Researcher: The target is an SPX domain-containing protein from Endopterygota.

Target sequence: MKFAEHLSAHITPEWRKQYINYEEMKSLIYAAVEQIPCDDVDPDHLSRYFAKFDEQFFHYCDKELAKINTFYSEKLAEATRKSANLKSELSEVTNDPNSFPKKGILKNRNVSARKIQDLKLAFSEFYLSLILLQNYQNLNFTGFRKILKKHDKVVV

Starting binder: PPPTFEEYEERFDWKPNRNLLELFFEFLKLFVDFIEAVDDDDGDDDDAVSLELLRDFLAEFNEE

Structure prediction before any mutation:
């Protein structure tokens, strides 16, 4: 399966615009290949051509990296807050000086079924957020690796 | 000379920082504490409460 197809199939849809724009970066490379000068008597012309392209291409890469890092840091901060909130909430419902770690303490403290269900949901949402962020990290990292490999095959 | 992938690799915010991995460990620690706090499986070794929690957790991720 091509990476572009893999990326499209596995992104978090709500974050679509925050992922590496792999197709645009690929298009930049292929357009540069199509426009290679056919000047076989001036090797300096070809060198200047690729130097100009690389300036534009890596400027685009830098902007994409900044976008990805900003979004990652934002989502990491959100996950850190979810972790802290869960820890505080669990500590609150289990706050028994004799209870750490104590099996069944929520039943012994008569914690409502509603509260237990709310905690289950909060844990599920926290875990999901970590999985989604890991996937974001992996897809963008792999995308950068592959596009720079593709660039290196074309340029010199 | 053009930048290499290794140079970009070092510029990802997650590369010099292990905060996501630490959050996965924190999740695991908190979740185990939660399961034990809920689990009143005193004389009933079948893990009925823990199994219910596991089933509910999986249901949250598998969507109906």
């Amino acid at each position: 399966m091509k990476f572009a197809e893999h990326l499209s199939a596995h992104i978090t849809p709500e974050w679509r615009k925050q992922y590496i724009n792999y197709e645009e970066m690929k298009s930049l490379i292929y357009a540069a290949v199509e426009q290679i000068p056919c000047d076989d008597v001036d090797p300096d012309h070809l060198s200047r051509y690729f130097a100009k392209f690389d300036e534009q291409f890596f400027h685009y890469c830098d902007k994409e990296l900044a976008k990805i890092n900003t979004f990652y840091s934002e989502k990491l901060a959100e996950a850190t807050r979810k972790s802290a909130n869960l820890k505080s909430e669990l500590s609150e419902v289990t706050n028994d000086p004799n209870s750490f770690p104590k099996k069944g303490i929520l039943k012994n403290r008569n914690v409502s079924a509603r509260k237990i269900q709310d905690l289950k949901l909060a844990f599920s949402e926290f875990y999901l957020s970590l999985i989604l962020l890991q996937n974001y990290q992996n897809l963008n990292f792999t995308g950068f690796r592959k596009i720079l490999k593709k660039h290196d095959k074309v340029v010199v | 000379p053009p930048p290499t992938f290794e140079e970009y690799e070092e510029r990802f915010d997650w590369k010099p920082n292990r905060n996501l991995l630490e959050l996965f460990f924190e999740f695991l620690k908190l979740f185990v504490d939660f399961i034990e706090a809920v689990d009143d499986d005193d004389g009933d070794d079948d893990d009925a409460v823990s199994l219910e929690l596991l089933r509910d957790f999986l249901a949250e991720f598998n969507e109906e």

All structures and outcomes here are computational predictions, judged at the binding interface rather than measured.

The starting binder is our template. Its F24 lies against target Y127, L130, I131 and Q134, while E60 has no steady contact. Is F24K/E60A a predicted upgrade?

Modeller: No, more of a sidegrade, so the template stays. K24 keeps only Q134, now with a hydrogen bond that may offset the lost hydrophobic contact. A60 grazes target I131.

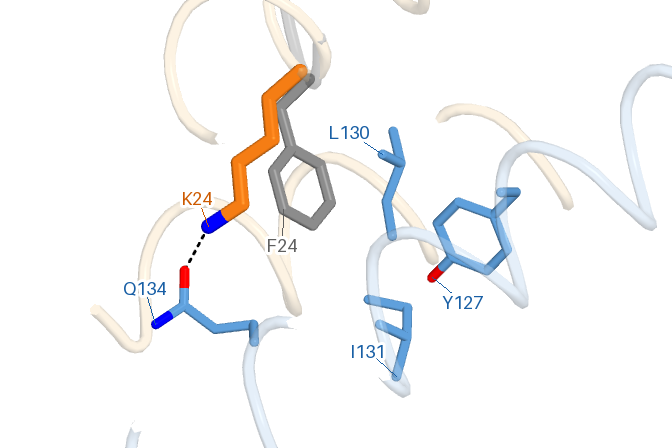
F24K beside target Y127, L130, I131 and Q134, with the old side chain gray, the new one orange and target residues blue. Each close-up shows one of several predicted models, with close polar atoms joined by dashes; the text counts only contacts that most of the models share.

Researcher: Binder F12, in a loop, touches target L65, F141 and F144. Should F12M/F24M count as a gain-of-binding variant?

Modeller: No, it is predicted to lose binding. M12 gives up target L65 and M24 gives up Y127. Flexible methionines may cover these surfaces less well than rings, though either mutation could be responsible.

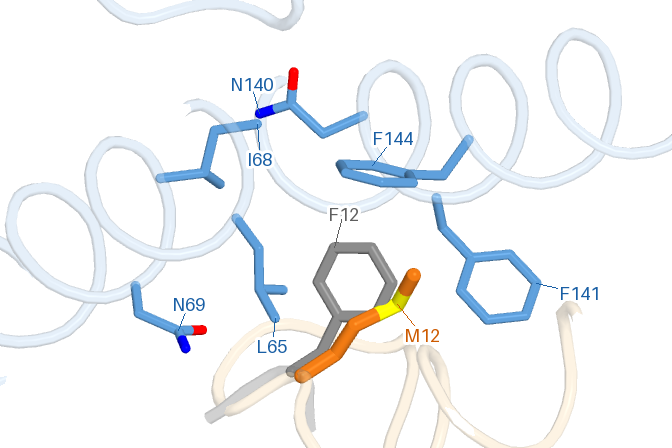
F12M with target L65, F141 and F144.

Researcher: I only have budget for improvements. In the binder's first helix, F5 contacts target F141, F144, R145 and L148; in the second, L20 contacts L130, L133 and Q134. Does F5L/L20M qualify?

Modeller: It doesn't; predicted binding goes down. M20 retains its partners, but L5 reaches only L148, suggesting leucine is too small to span that patch.

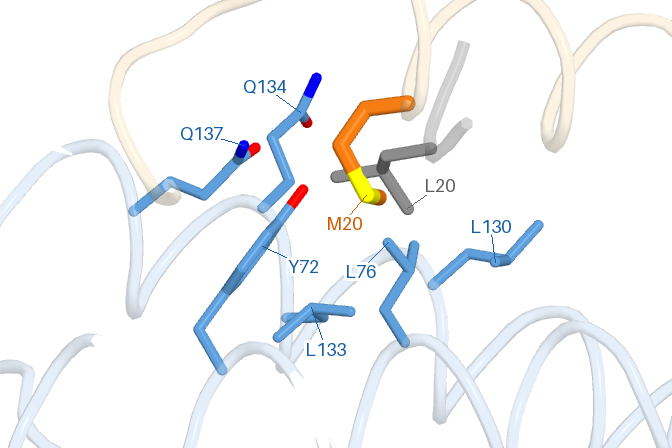
L20M with target L130, L133 and Q134.

Researcher: Binder E9 rests against target F141. Is the binder worse than the template after E9S/F24L?

Modeller: Yes, it is predicted to bind far worse. S9 still meets F141, while L24 loses target I131 and Q134. Farther along the helix, binder L30 and F34 lose target F123, so the packing may be disturbed more widely.

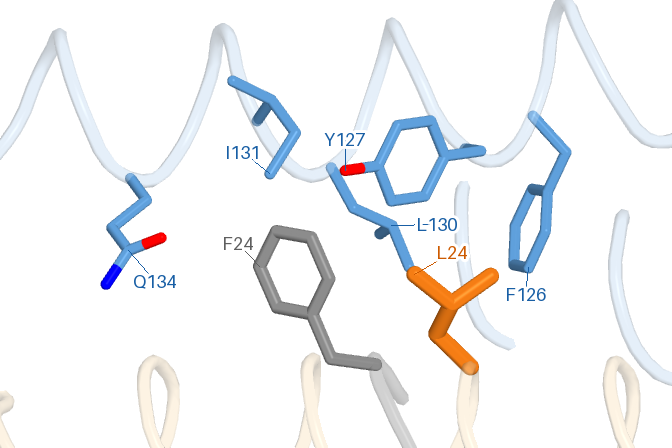
F24L with target Y127, L130, I131 and Q134.

Researcher: Binder V38 only brushes target G104, L106 and I116. Does F24L/V38A gain or lose affinity?

Modeller: It loses a great deal of predicted affinity. A38 remains marginal, and L24 holds only target L130. Both large drops share F24L, although neither isolates it. Short, branched leucine may lack the reach to Q134 that phenylalanine, lysine and methionine have.

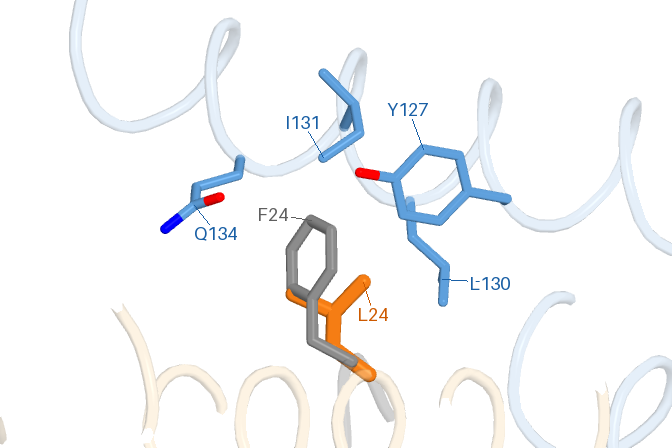
F24L with target Y127, L130, I131 and Q134.

Researcher: Binder D39 touches target K103 and makes a backbone hydrogen bond to G104. With F12 also leaving its hydrophobic patch, is F12E/D39L an upgrade?

Modeller: No, a predicted downgrade. L39 preserves both interactions, but E12 has no steady contact, and binder F5 loses target F141 and F144. A carboxylate probably suits this nonpolar surface poorly.

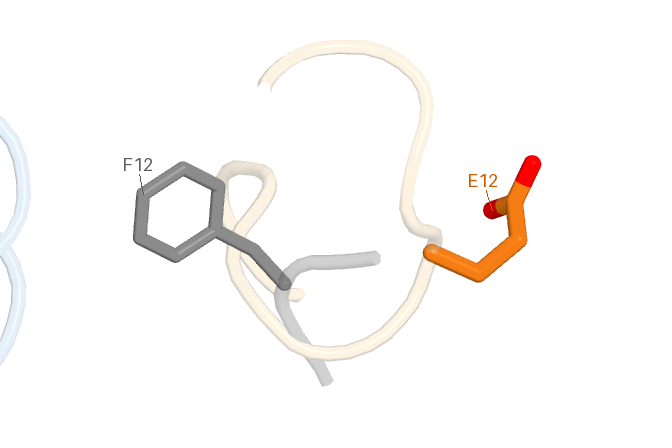
F12E, with the old binder laid onto the new pose and no target residue close enough to draw.

Researcher: Binder T4 skims target L148, and loop residue W14 contacts I68, Y72, Q137 and F141. Should T4R/W14F be considered a gain-of-binding variant?

Modeller: Yes, it gains predicted binding and becomes the template. R4 forms a salt bridge with target D54, touches F58 and D152, and hydrogen-bonds to D152 through its own backbone. F14 keeps all but I68. Arginine's fit to these acidic neighbours is a plausible cause, but the mutations aren't separated.

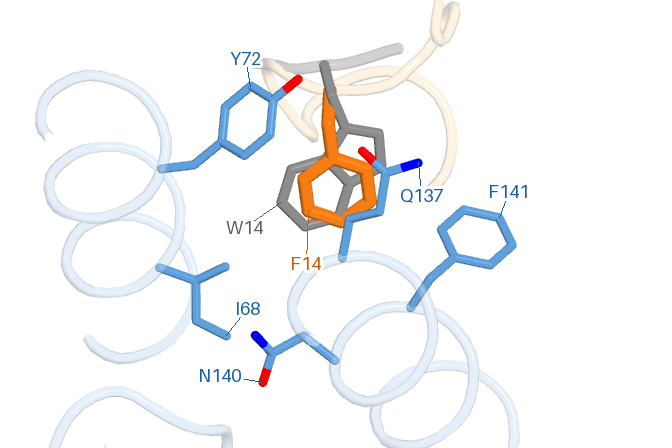
W14F with target I68, Y72, Q137 and F141.

Researcher: Binder E9 touches target F141, and L30, in the second helix, touches K87 and F123. Does E9K/L30M earn a place in my budget?

Modeller: It doesn't; computed binding falls. K9 keeps F141, and M30 adds target L86 and F126, so the contacts don't explain the loss.

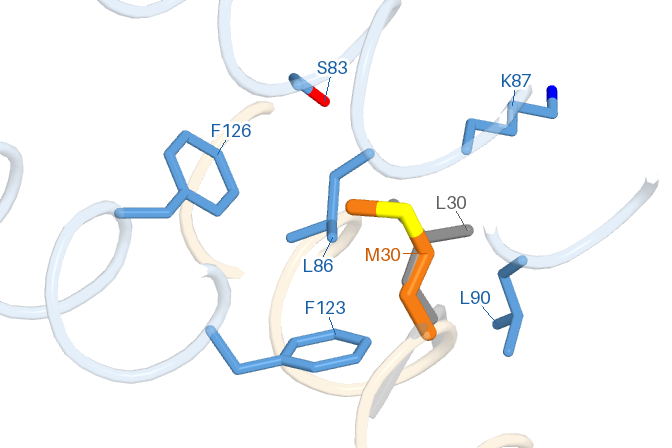
L30M with target L86, K87, F123 and F126.

Researcher: Binder F31 meets target F123. A37 sits against L106 and makes backbone hydrogen bonds with G104, I105 and L106. Is the binder worse after F31W/A37I?

Modeller: No, it is expected to bind about the same. W31 keeps F123. I37 trades its old interactions for target V93 and T94, and binder E36 loses its bond to G104. New hydrophobic contact may compensate for the lost backbone pairing.

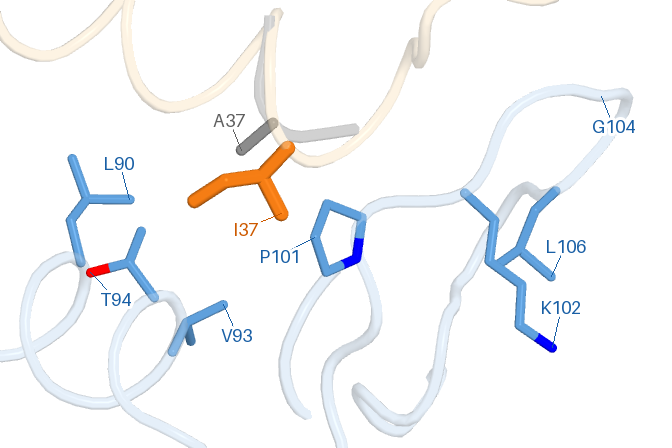
A37I with target V93, T94, G104 and L106.

Researcher: Binder F14 contacts target Y72, Q137 and F141, and F57, in the third helix, contacts Y127. Does F14Y/F57P gain or lose affinity?

Modeller: It loses predicted affinity. Neither new residue makes steady contact, and binder R4 lets go of target D152. The added hydroxyl may fit poorly, or proline may disrupt the helix.

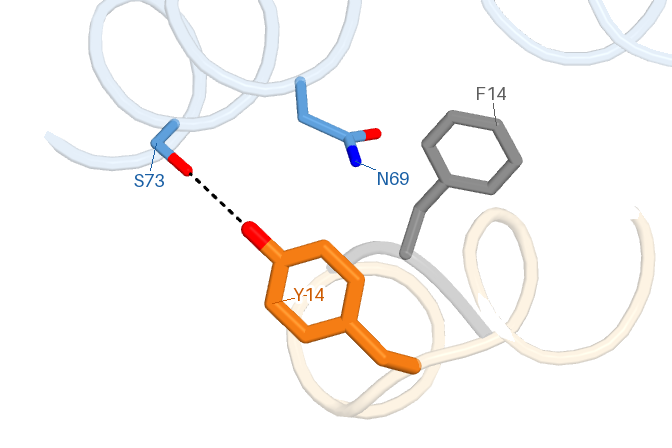
F14Y near target N69 and S73, with the old binder laid onto the new pose.

Researcher: Is F24M/F31W an upgrade? Both binder rings belong to the second helix, covering target residues from F123 to Q134.

Modeller: No, a predicted sidegrade. M24 loses only target I131, while W31 adds S124 and Y127 to F123. Methionine seems a workable substitute here, which casts suspicion on F12M in the earlier pairing.

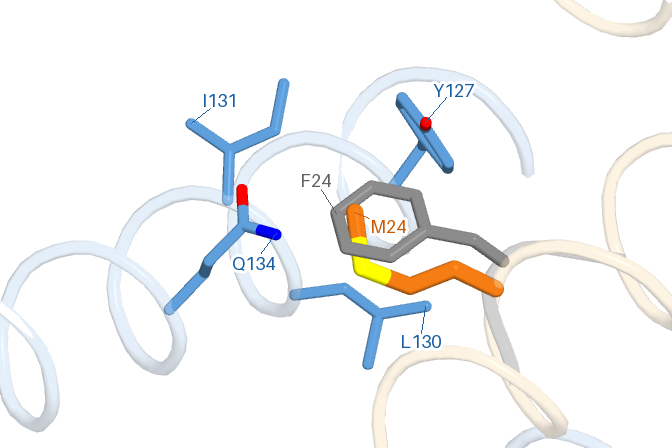
F24M with target Y127, L130, I131 and Q134.

Researcher: Binder L20 contacts target L130, L133 and Q134, and D33 touches P101. Is L20V/D33N a gain-of-binding variant?

Modeller: No, modelled binding weakens. V20 loses L130, and N33 adds target F100. Binder K29 also sits close to target K87, so charge repulsion could contribute alongside valine's shorter reach.

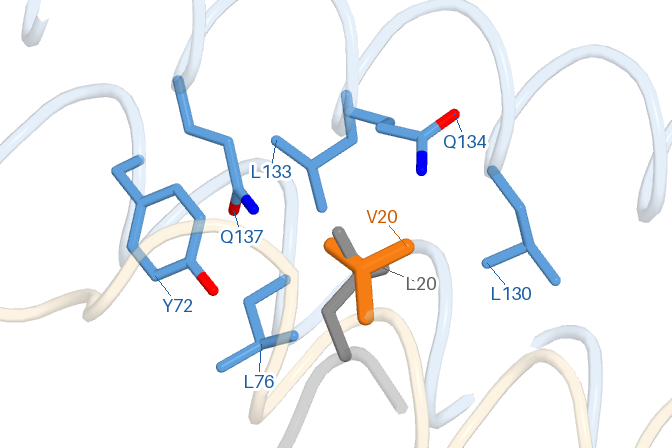
L20V with target L130, L133 and Q134.

Researcher: Binder E9 and loop residue K15 both touch target F141. Does E9K/K15Y qualify for my budget?

Modeller: It qualifies; predicted binding goes up, and this becomes the template. Both residues still touch F141, while binder F12 gains target I68 and D13 gains Y72. Tyrosine may offer F141 a better, aromatic partner. E9K also appeared in a weaker design, which hints at K15Y without isolating it.

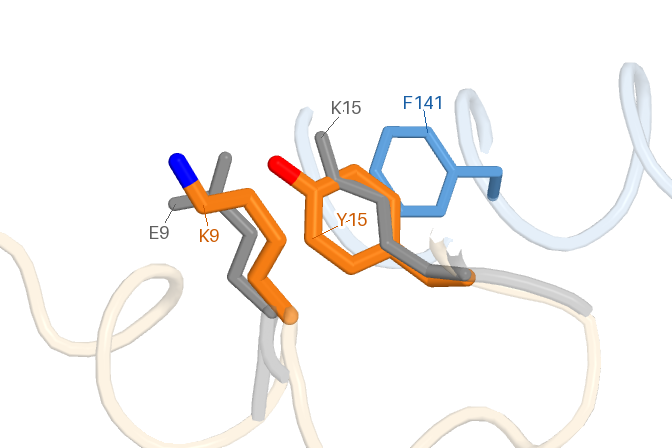
E9K/K15Y with target F141.

Researcher: Binder D13 touches target N69 and Y72, with a backbone hydrogen bond to N69. D33 now only grazes L90. Is the binder worse after D13L/D33E?

Modeller: No, predicted binding is about the same. L13 keeps those interactions, probably because a backbone bond needs no particular side chain. The longer E33 settles against L90 without evident benefit.

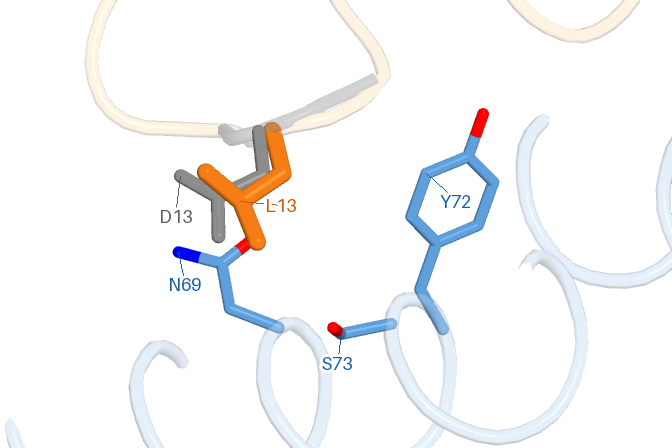
D13L with target N69 and Y72.

Researcher: Binder F24 still has its four target partners, and D33 its glancing contact with L90. Does F24M/D33E gain or lose affinity?

Modeller: Neither; predicted affinity is conserved. M24 holds target L130 and Q134, and E33 touches P101. Again, a long side chain reaching Q134 seems tolerated.

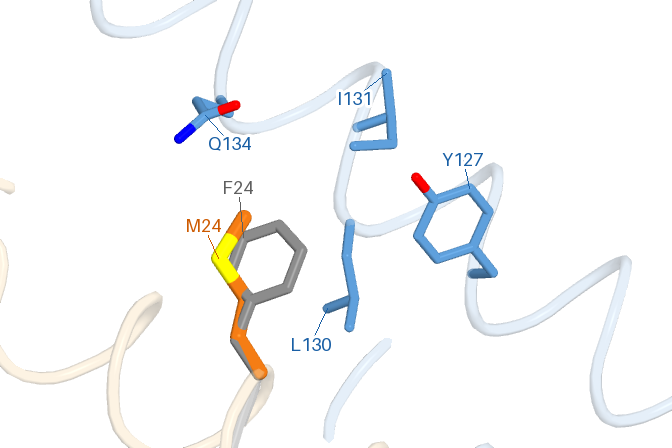
F24M with target Y127, L130, I131 and Q134.

Researcher: Binder L30 and F31 share target F123, and L30 also meets K87. Is L30M/F31W an upgrade?

Modeller: No, another predicted sidegrade. M30 adds target L86 and F126, W31 keeps F123, and binder D42 loses its salt bridge to target K107. Extra bulk seems to be accommodated without reward.

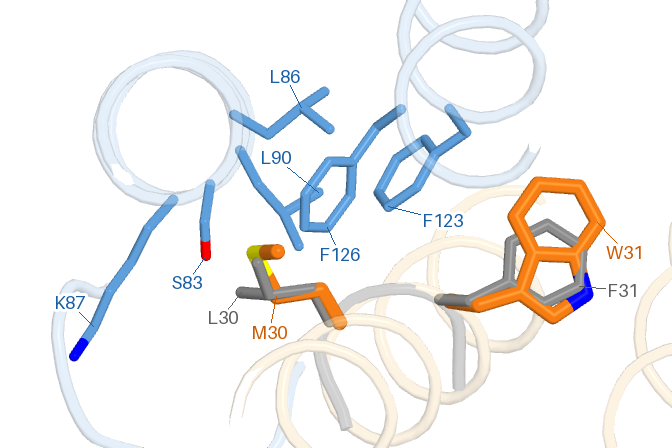
L30M/F31W with target L86, K87, F123 and F126.

Researcher: Which design is best overall?

Modeller: The one carrying T4R/E9K/W14F/K15Y, predicted to bind better than the start, with a confidently modelled interface.

Final binder: PPPRFEEYKERFDFYPNRNLLELFFEFLKLFVDFIEAVDDDDGDDDDAVSLELLRDFLAEFNEE

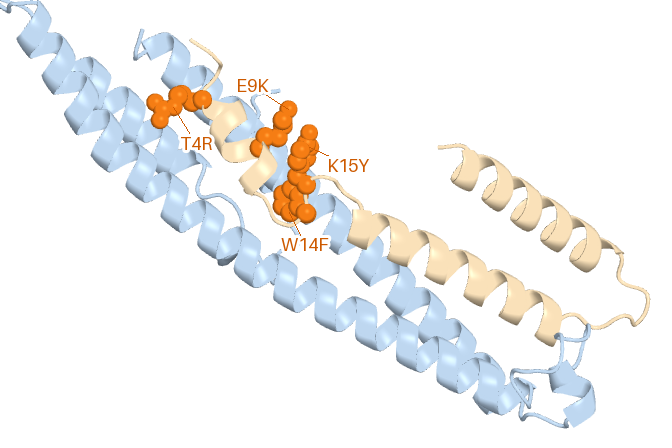
The final complex, with the target pale blue, the binder pale orange and side chains that differ from the start as orange spheres.

Researcher: What does this target want from a binder?

Modeller: The predictions favor an aromatic cluster around target F141 and F144: binder F5, Y8, F12 and F14, with Y15 alongside. At its edge, they favor R4 and R11 opposite target D54 and D62.

Along the second helix, binder L20, L23, F24, F27, L30, F31 and F34 cover a largely hydrophobic stretch including target F123, Y127 and L130. Position 24 appears to need length, with methionine or lysine tolerated. Beyond that, the binder's backbone pairs with target G104 to L106, and its aspartates 39 to 42 meet K103 and K107, though some of those bonds can go without a predicted penalty.

The predictions disfavor designs with leucine at binder position 24, smaller side chains at 5 or 20, methionine or glutamate at 12, or the F14Y/F57P pair. Extra bulk at 30 and 31 brings no predicted gain. Because every design changes two residues, these single-position preferences remain inferences.